The target, a YugN-like family protein from Paenibacillus: MIFENTGLDGIKSDLAYLDESAEKVGFVRWQWEYYRATYDYKIEDNNSEYFLRINTRALEGKLERPDTVLAIEAVYMGRATFPHGLEYESPIPSQVLSQANQKLNELKKLLEA

The starting antibody Fv: VH: EVQLQQSGPELVKPGASVKMSCKASGYTFTSDYNHWVKQKPGQGLEWIGYILSSEGLIKYNEKFKGKATLTSDKSSSTAYMELSSLTSEDSAVYYCARDGETIYWGQGTLVTVSA VL: DIVMTQSPATLSVTPGDRVSLSCRASQSITNSVHWYRQKSHESPRLLIKYADTLVSGIPSRFSGSGSGSDFTLSINSVEPEDVGVYYCQNFNLAPSTFGSGTKLEIK

Modelled complex:
């Protein structure tokens, strides 16, 4: 599912501050590409795993320096599949969604500070 | 240099379907968002939706749900859009736009729906 | 849906003029605004991304400013090749929406 109107989309942060803020909330940076990075928060429920995923991109250049400015592009969630994928067909349990929204609000407060 | 080549113009009858393509050539990242945009003659731009092939993530503008179907083929770096149940309101130029290092635009595909 | 309101609808100028184009979102969209120019019979071209970041290869006479709901594209000294329709886009908020455009003309 795609999260809409989170207030996170389009927020700018430097890489060092975003990493620090995301870590404080419990996100882990999982993908590192040329100019894009993904931040994941794992939520477990009834033998299923779900990932709250945040896609980011560098505004200029590569993800190399602590002062590289990133923007948040998208916030979404899926159920984990073998070996490393997400699927979006399964409904998200209400308690998983509630926890995801709480974490997104925590992150937003840090990035707005 | 990245280039987006869209399929050629389509002249179709009301009620038919059309499937158009948008192929990237040159340097391509698999994590790019592939957008589709409608522009009626002499009018502004209207966002249809995107597909993020690396994640299998698709988002539609609600206005185009049931009208447009977005698919992609990662191995050929090609995005597709199918328009169904065509009416004269669907006559427009349809752009693909790839959100990579910058936003790359195709040349547009003209669809003309004529009775 | 977020409505993007552009003004003016048409702007007629003399080369060398400094101009400002307005784009207002119906609610806060942070920095999720892109600006495009579309010339006659061409695809749109990205000028400014994320409200204020000039795209590589775009002349430095173009600049963007604003955050939240009020955004401005500025052209420091208009040149004849700047004729076209300028669009702002609410980007990465679903659904993405475009403004109705500002047509820039030379007198």

Binder residues carry HC or LC for heavy or light chain, while residues without a prefix are the target's. Numbering is sequential along each chain. Every structure and every effect on binding described here is computed, and none is measured.

The site is a patch of strands and flanking loops. At its centre, Arg36 and Arg57 form salt bridges with HC Asp99. The first heavy-chain loop lies against Glu33, Tyr34 and Tyr35, and the second reaches Ile2, Arg53, Tyr76 and Tyr88. The light chain covers the stretch from Asp9 to Lys12, along with Leu59 and Glu60. Each variant is compared with the template, the best design so far, which is initially the starting Fv.

The first variant has serine in place of HC Asp32 and histidine in place of HC Tyr33. The predicted loss is large, with no reliable binding pose. In the template, the aspartate hydrogen-bonds to Tyr35 and pairs with Arg36, while the tyrosine rests against Arg36 and hydrogen-bonds to Asn55. Serine lacks the charge and histidine is shorter, so either could be responsible.

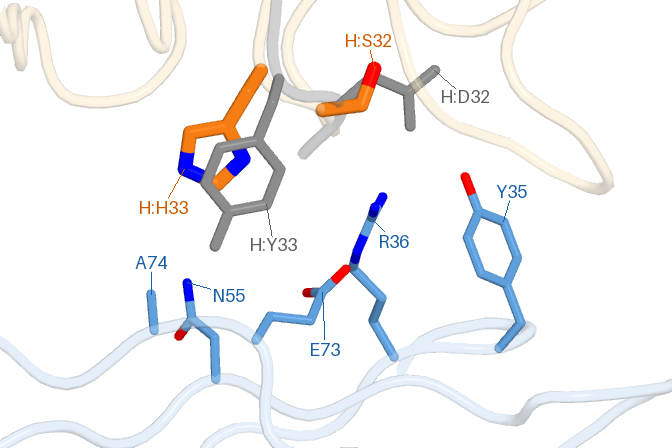
HC Ser32 and HC His33 laid onto the template's pose near Tyr35, Arg36 and Asn55, with old side chains gray, new ones orange and target residues blue. Throughout, dashed lines are the polar contacts of just the one model drawn; the discussion ignores those that don't recur across predictions.

Serine in place of HC Asp99 brings a large predicted loss and no dependable pose. The aspartate sits near the like-charged Glu73, but it also bridges Arg36 and Arg57. Those attractions, which a neutral hydroxyl cannot match, probably outweigh any repulsion.

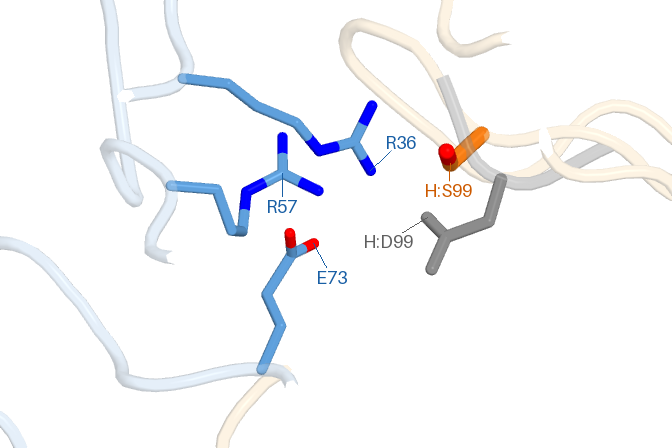
HC Ser99 laid onto the template's pose beside Arg36, Arg57 and Glu73.

Next come valine in place of HC Phe29, histidine in place of LC Gln27, methionine in place of LC Ile29 and tryptophan in place of LC Tyr50. The predicted loss is large, and the complex cannot be modelled with confidence. Originally, the phenylalanine lies against Tyr34 and Tyr35, the glutamine hydrogen-bonds to Asn5, and the isoleucine grazes Asp9. The tyrosine fits among Arg57, Leu59 and Ala71, where tryptophan might be too bulky, but no mutation is isolated here.

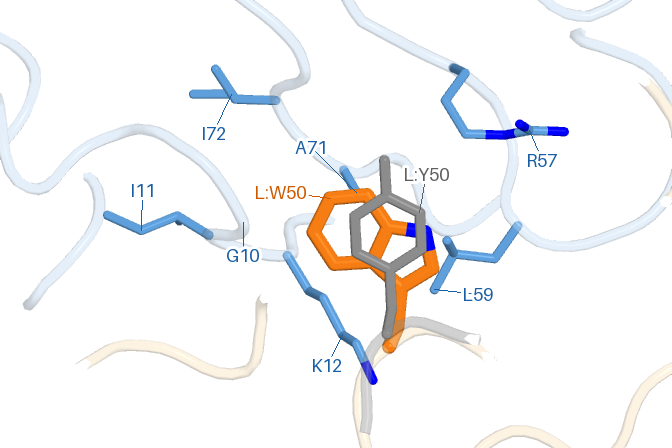
LC Trp50 laid onto the template's pose near Lys12, Arg57, Leu59 and Ala71.

Arginine in place of HC Tyr33 gives a clear predicted loss. The contacts with Arg36 and Asn55 give way to packing against Glu73 and a hydrogen bond to its backbone. HC Leu52 gains contact with Ala74 and Tyr76, but HC Ser31 and HC Asp32 lose their hydrogen bonds to Glu33 and Tyr35. The tyrosine ring may help seat this whole loop against Arg36.

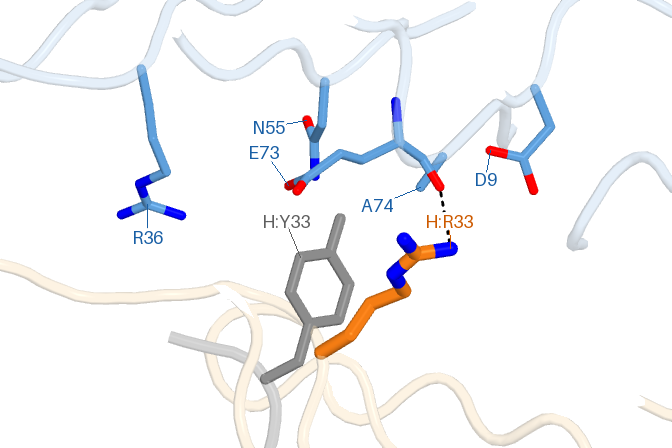
HC Arg33 with Arg36, Asn55, Glu73 and Ala74.

With threonine in place of HC Gly100, the predicted loss is large. Glycine hydrogen-bonds to Arg57 through its backbone, whereas threonine meets Trp32 in a different binding pose. The original arrangement may leave no room for a side chain.

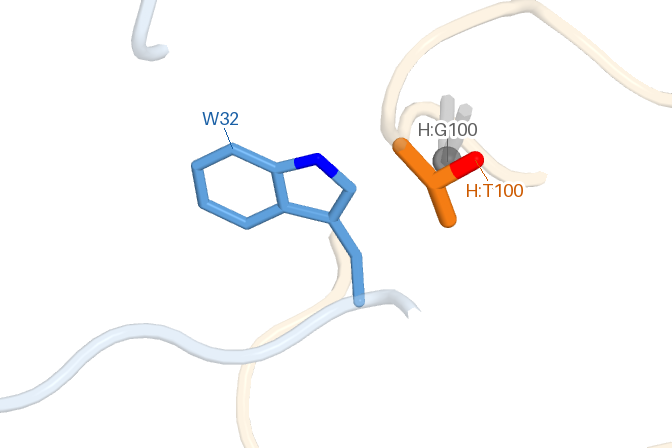
HC Thr100 beside Trp32, with the old binder laid onto the new pose.

Another variant combines tyrosine in place of HC Ser31, threonine in place of HC Leu52, arginine in place of HC Asp99 and phenylalanine in place of LC Tyr50. It shows a large predicted loss and no trustworthy pose. The template's serine hydrogen-bonds to Glu33, its leucine brushes Asn55 and Tyr76, and its tyrosine lies against Leu59. A positive charge facing Arg36 and Arg57 is a plausible culprit, though the other mutations may contribute.

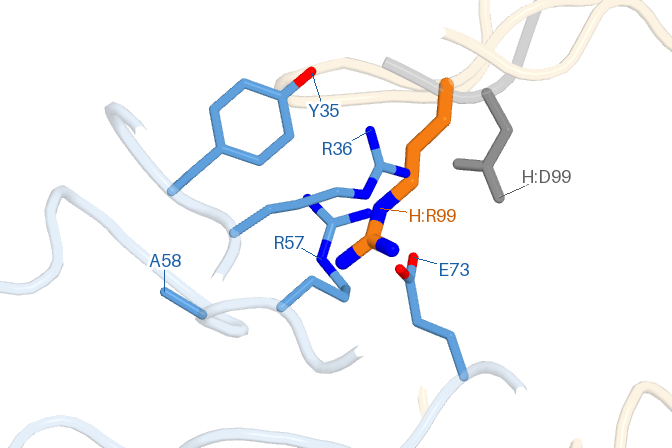
HC Arg99 laid onto the template's pose near Arg36, Arg57 and Glu73.

Glutamate in place of HC Asp99, together with asparagine in place of LC Thr30, produces a large predicted loss and an uncertain pose. Glutamate keeps the charge but may reach too far to pair well with the arginines. However, the threonine's hydrogen bond to the Asp9 backbone is also at stake.

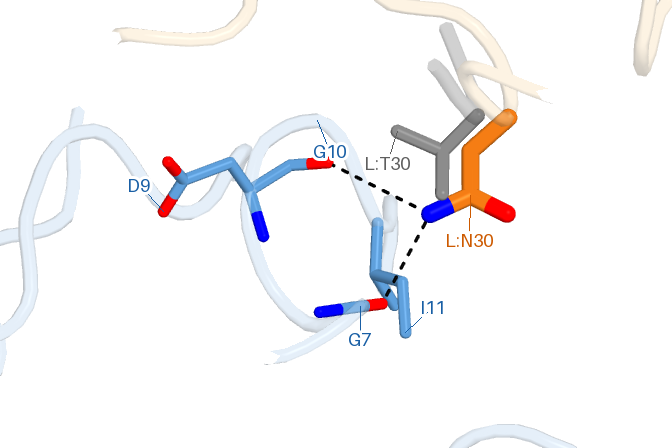
LC Asn30 with Gly7, Asp9, Gly10 and Ile11.

Leucine in place of HC Gly100 leads to a large predicted loss, without a credible pose. Like the threonine result, this suggests that the close backbone approach to Arg57 depends on glycine's small size or flexibility.

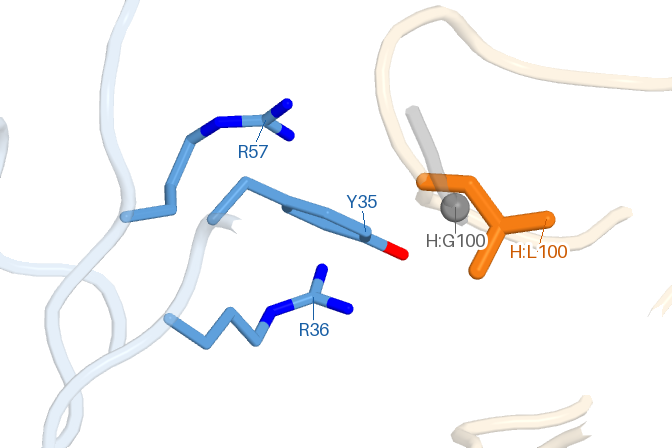
HC Leu100 laid onto the template's pose near Tyr35, Arg36 and Arg57.

For phenylalanine in place of HC Tyr27 and serine in place of HC Leu52, a large loss is predicted and the pose is unresolved. The tyrosine has no consistent target contact, and the leucine only skims Asn55 and Tyr76. These contacts do not explain the result, which might reflect altered loop shape.

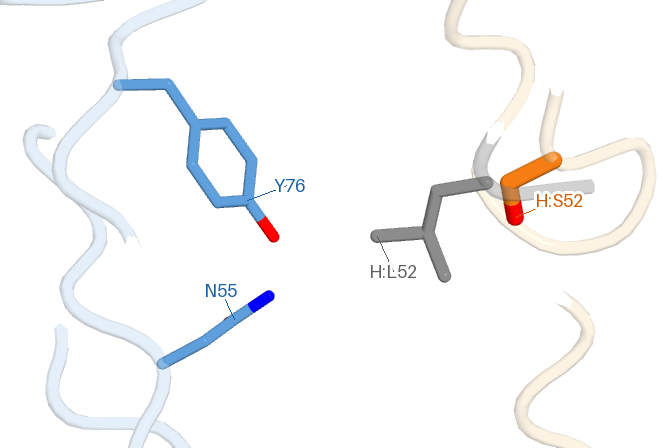
HC Ser52 laid onto the template's pose near Asn55 and Tyr76.

Serine in place of HC Phe29 yields a clear predicted gain and becomes the template. Packing against Tyr34 and Tyr35 is exchanged for a hydrogen bond to Glu33. The ring is evidently dispensable, and a small hydroxyl side chain seems better suited to the neighbouring carboxylate.

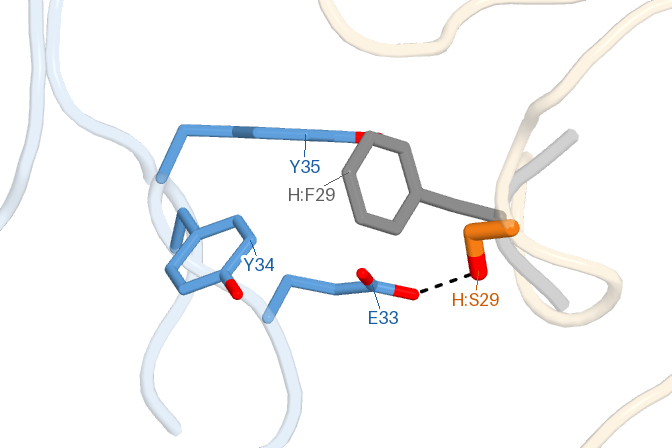
HC Ser29 with Glu33, Tyr34 and Tyr35.

Tyrosine in place of LC Thr53 leaves predicted binding about the same, so the template stays. Threonine rests against Glu60, and tyrosine adds a hydrogen bond to it and contact with Leu59. Extra contacts do not guarantee a gain, perhaps because polar groups must give up water to form them.

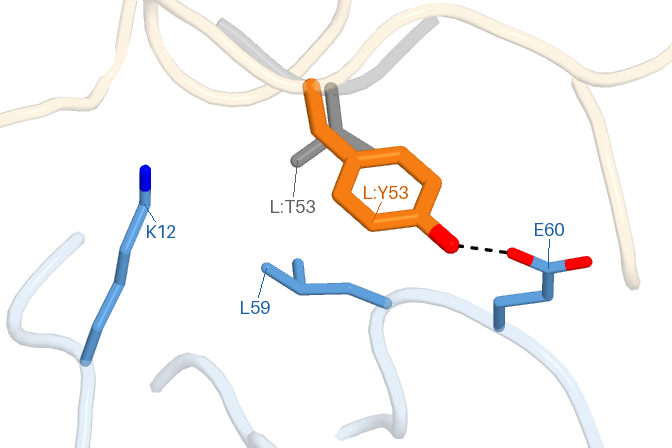
LC Tyr53 with Lys12, Leu59 and Glu60.

Now take asparagine in place of HC Ser29, serine in place of HC Gly100, asparagine in place of LC Tyr50 and lysine in place of LC Asp52. The result is a large predicted loss, with no convincing pose. Lysine puts a like charge where aspartate pairs with Lys12. The other mutations alter residues that meet Glu33, Arg57 and Leu59, so the causes cannot be separated.

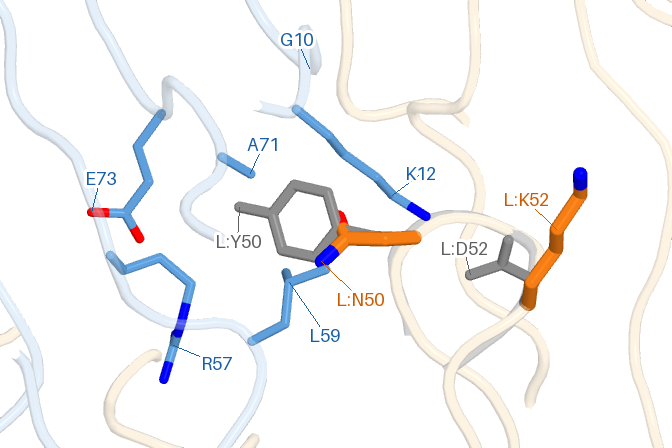
LC Asn50 and LC Lys52 laid onto the template's pose near Lys12, Arg57 and Leu59.

Glutamate in place of LC Tyr50 causes a large predicted loss and leaves the pose undefined. Tyrosine hydrogen-bonds to Lys12 through its backbone and fits against Arg57, Leu59 and Ala71. Despite the positive residues nearby, a carboxylate appears to be a poor substitute on this partly nonpolar surface.

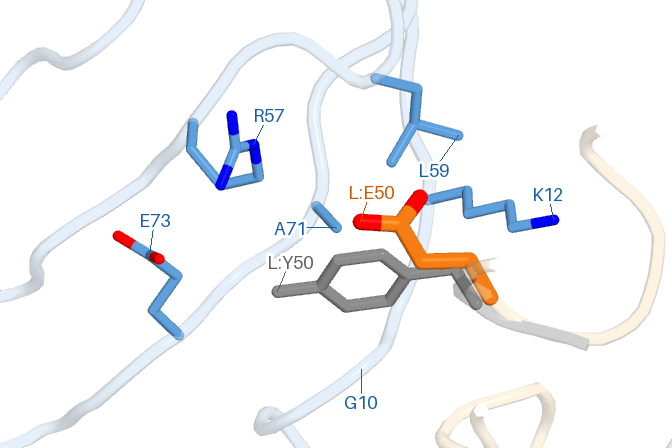
LC Glu50 laid onto the template's pose near Lys12, Arg57, Leu59 and Ala71.

Tyrosine in place of LC Thr53, paired with tyrosine in place of LC Phe91, gives a clear predicted gain, and both enter the template. LC Tyr53 again meets Leu59 and Glu60, while neither residue at LC 91 makes steady target contact. Elsewhere, LC Ser32 gains a hydrogen bond to the Gly10 backbone and LC Lys49 settles against Leu59. Since LC Tyr53 alone changes little, LC Tyr91 probably helps indirectly, by itself or through the combination.

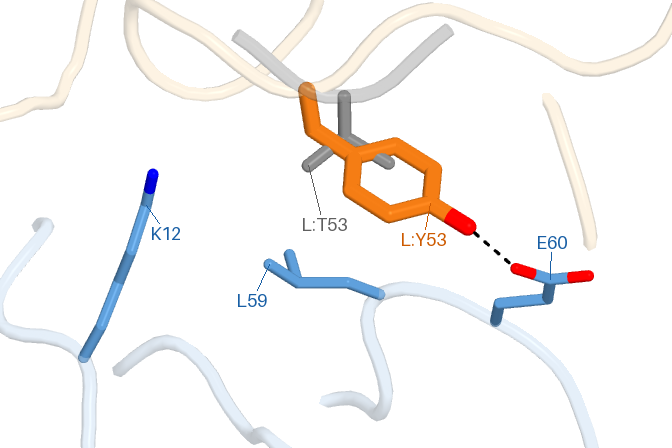
LC Tyr53 in this variant, with Lys12, Leu59 and Glu60.

Consider threonine in place of HC Asn34, serine in place of LC Asn92, histidine in place of LC Leu93 and glutamine in place of LC Pro95. A clear gain is predicted, and all are carried forward. Where leucine only grazes Glu73, histidine hydrogen-bonds to Asp9 through both side chain and backbone and lies against Glu73 and Ala74. Serine touches Asp9 less than asparagine does, and HC 34 and LC 95 make no steady target contact before or after. HC Tyr33 gains a hydrogen bond to the Ala74 backbone, while LC Gln27 loses one to Asn5. The histidine plausibly suits this acidic patch, but its contribution is not isolated.

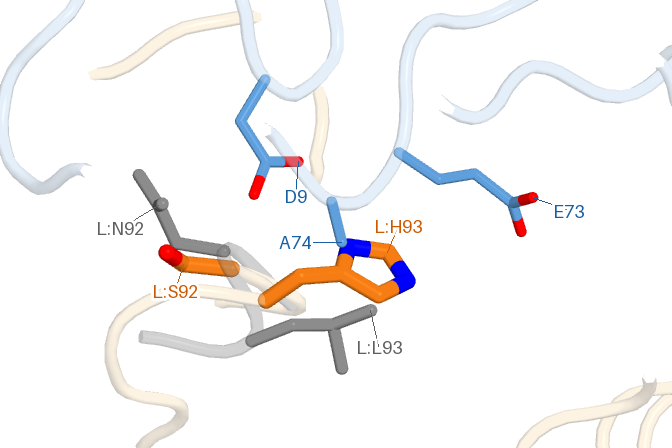
LC His93 and LC Ser92 with Asp9, Glu73 and Ala74.

This last template is the best design overall, with a confidently modelled interface and a large predicted gain over the start. It carries HC Ser29 and HC Thr34, plus LC Tyr53, LC Tyr91, LC Ser92, LC His93 and LC Gln95.

The final design: VH: EVQLQQSGPELVKPGASVKMSCKASGYTSTSDYTHWVKQKPGQGLEWIGYILSSEGLIKYNEKFKGKATLTSDKSSSTAYMELSSLTSEDSAVYYCARDGETIYWGQGTLVTVSA VL: DIVMTQSPATLSVTPGDRVSLSCRASQSITNSVHWYRQKSHESPRLLIKYADYLVSGIPSRFSGSGSGSDFTLSINSVEPEDVGVYYCQNYSHAQSTFGSGTKLEIK

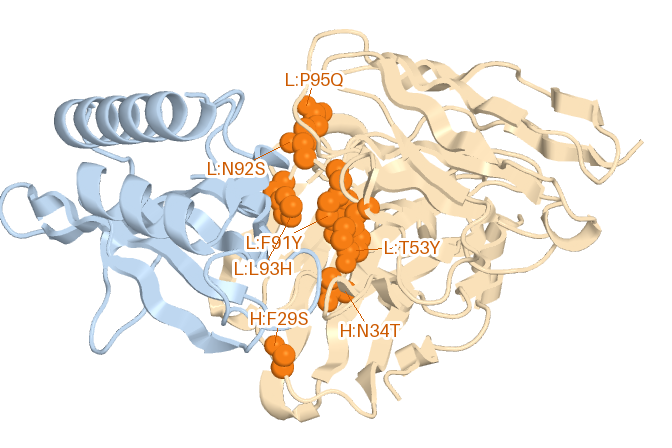
The whole final complex, with the target pale blue, the binder pale orange and side chains that differ from the start as orange spheres.

For this target, the predictions favor a core of aspartate at HC 99 between Arg36 and Arg57, glycine at HC 100, and tyrosines at HC 33 and LC 50. The modelled interface also retains charge pairs from HC Asp32 to Arg36, HC Glu55 to Arg53, HC Lys59 to Glu4 and LC Asp52 to Lys12, with HC Leu57 against Ile2, Tyr76 and Tyr88, though none of these is tested alone.

Around that core, the predictions favor a small hydrogen-bond donor at HC 29 facing Glu33. They also favor tyrosines at LC 53 and LC 91 together and, with its accompanying mutations, histidine at LC 93 beside Asp9. They argue against removing the charge at HC 99, adding bulk at HC 100, or trading the core tyrosines for charged side chains.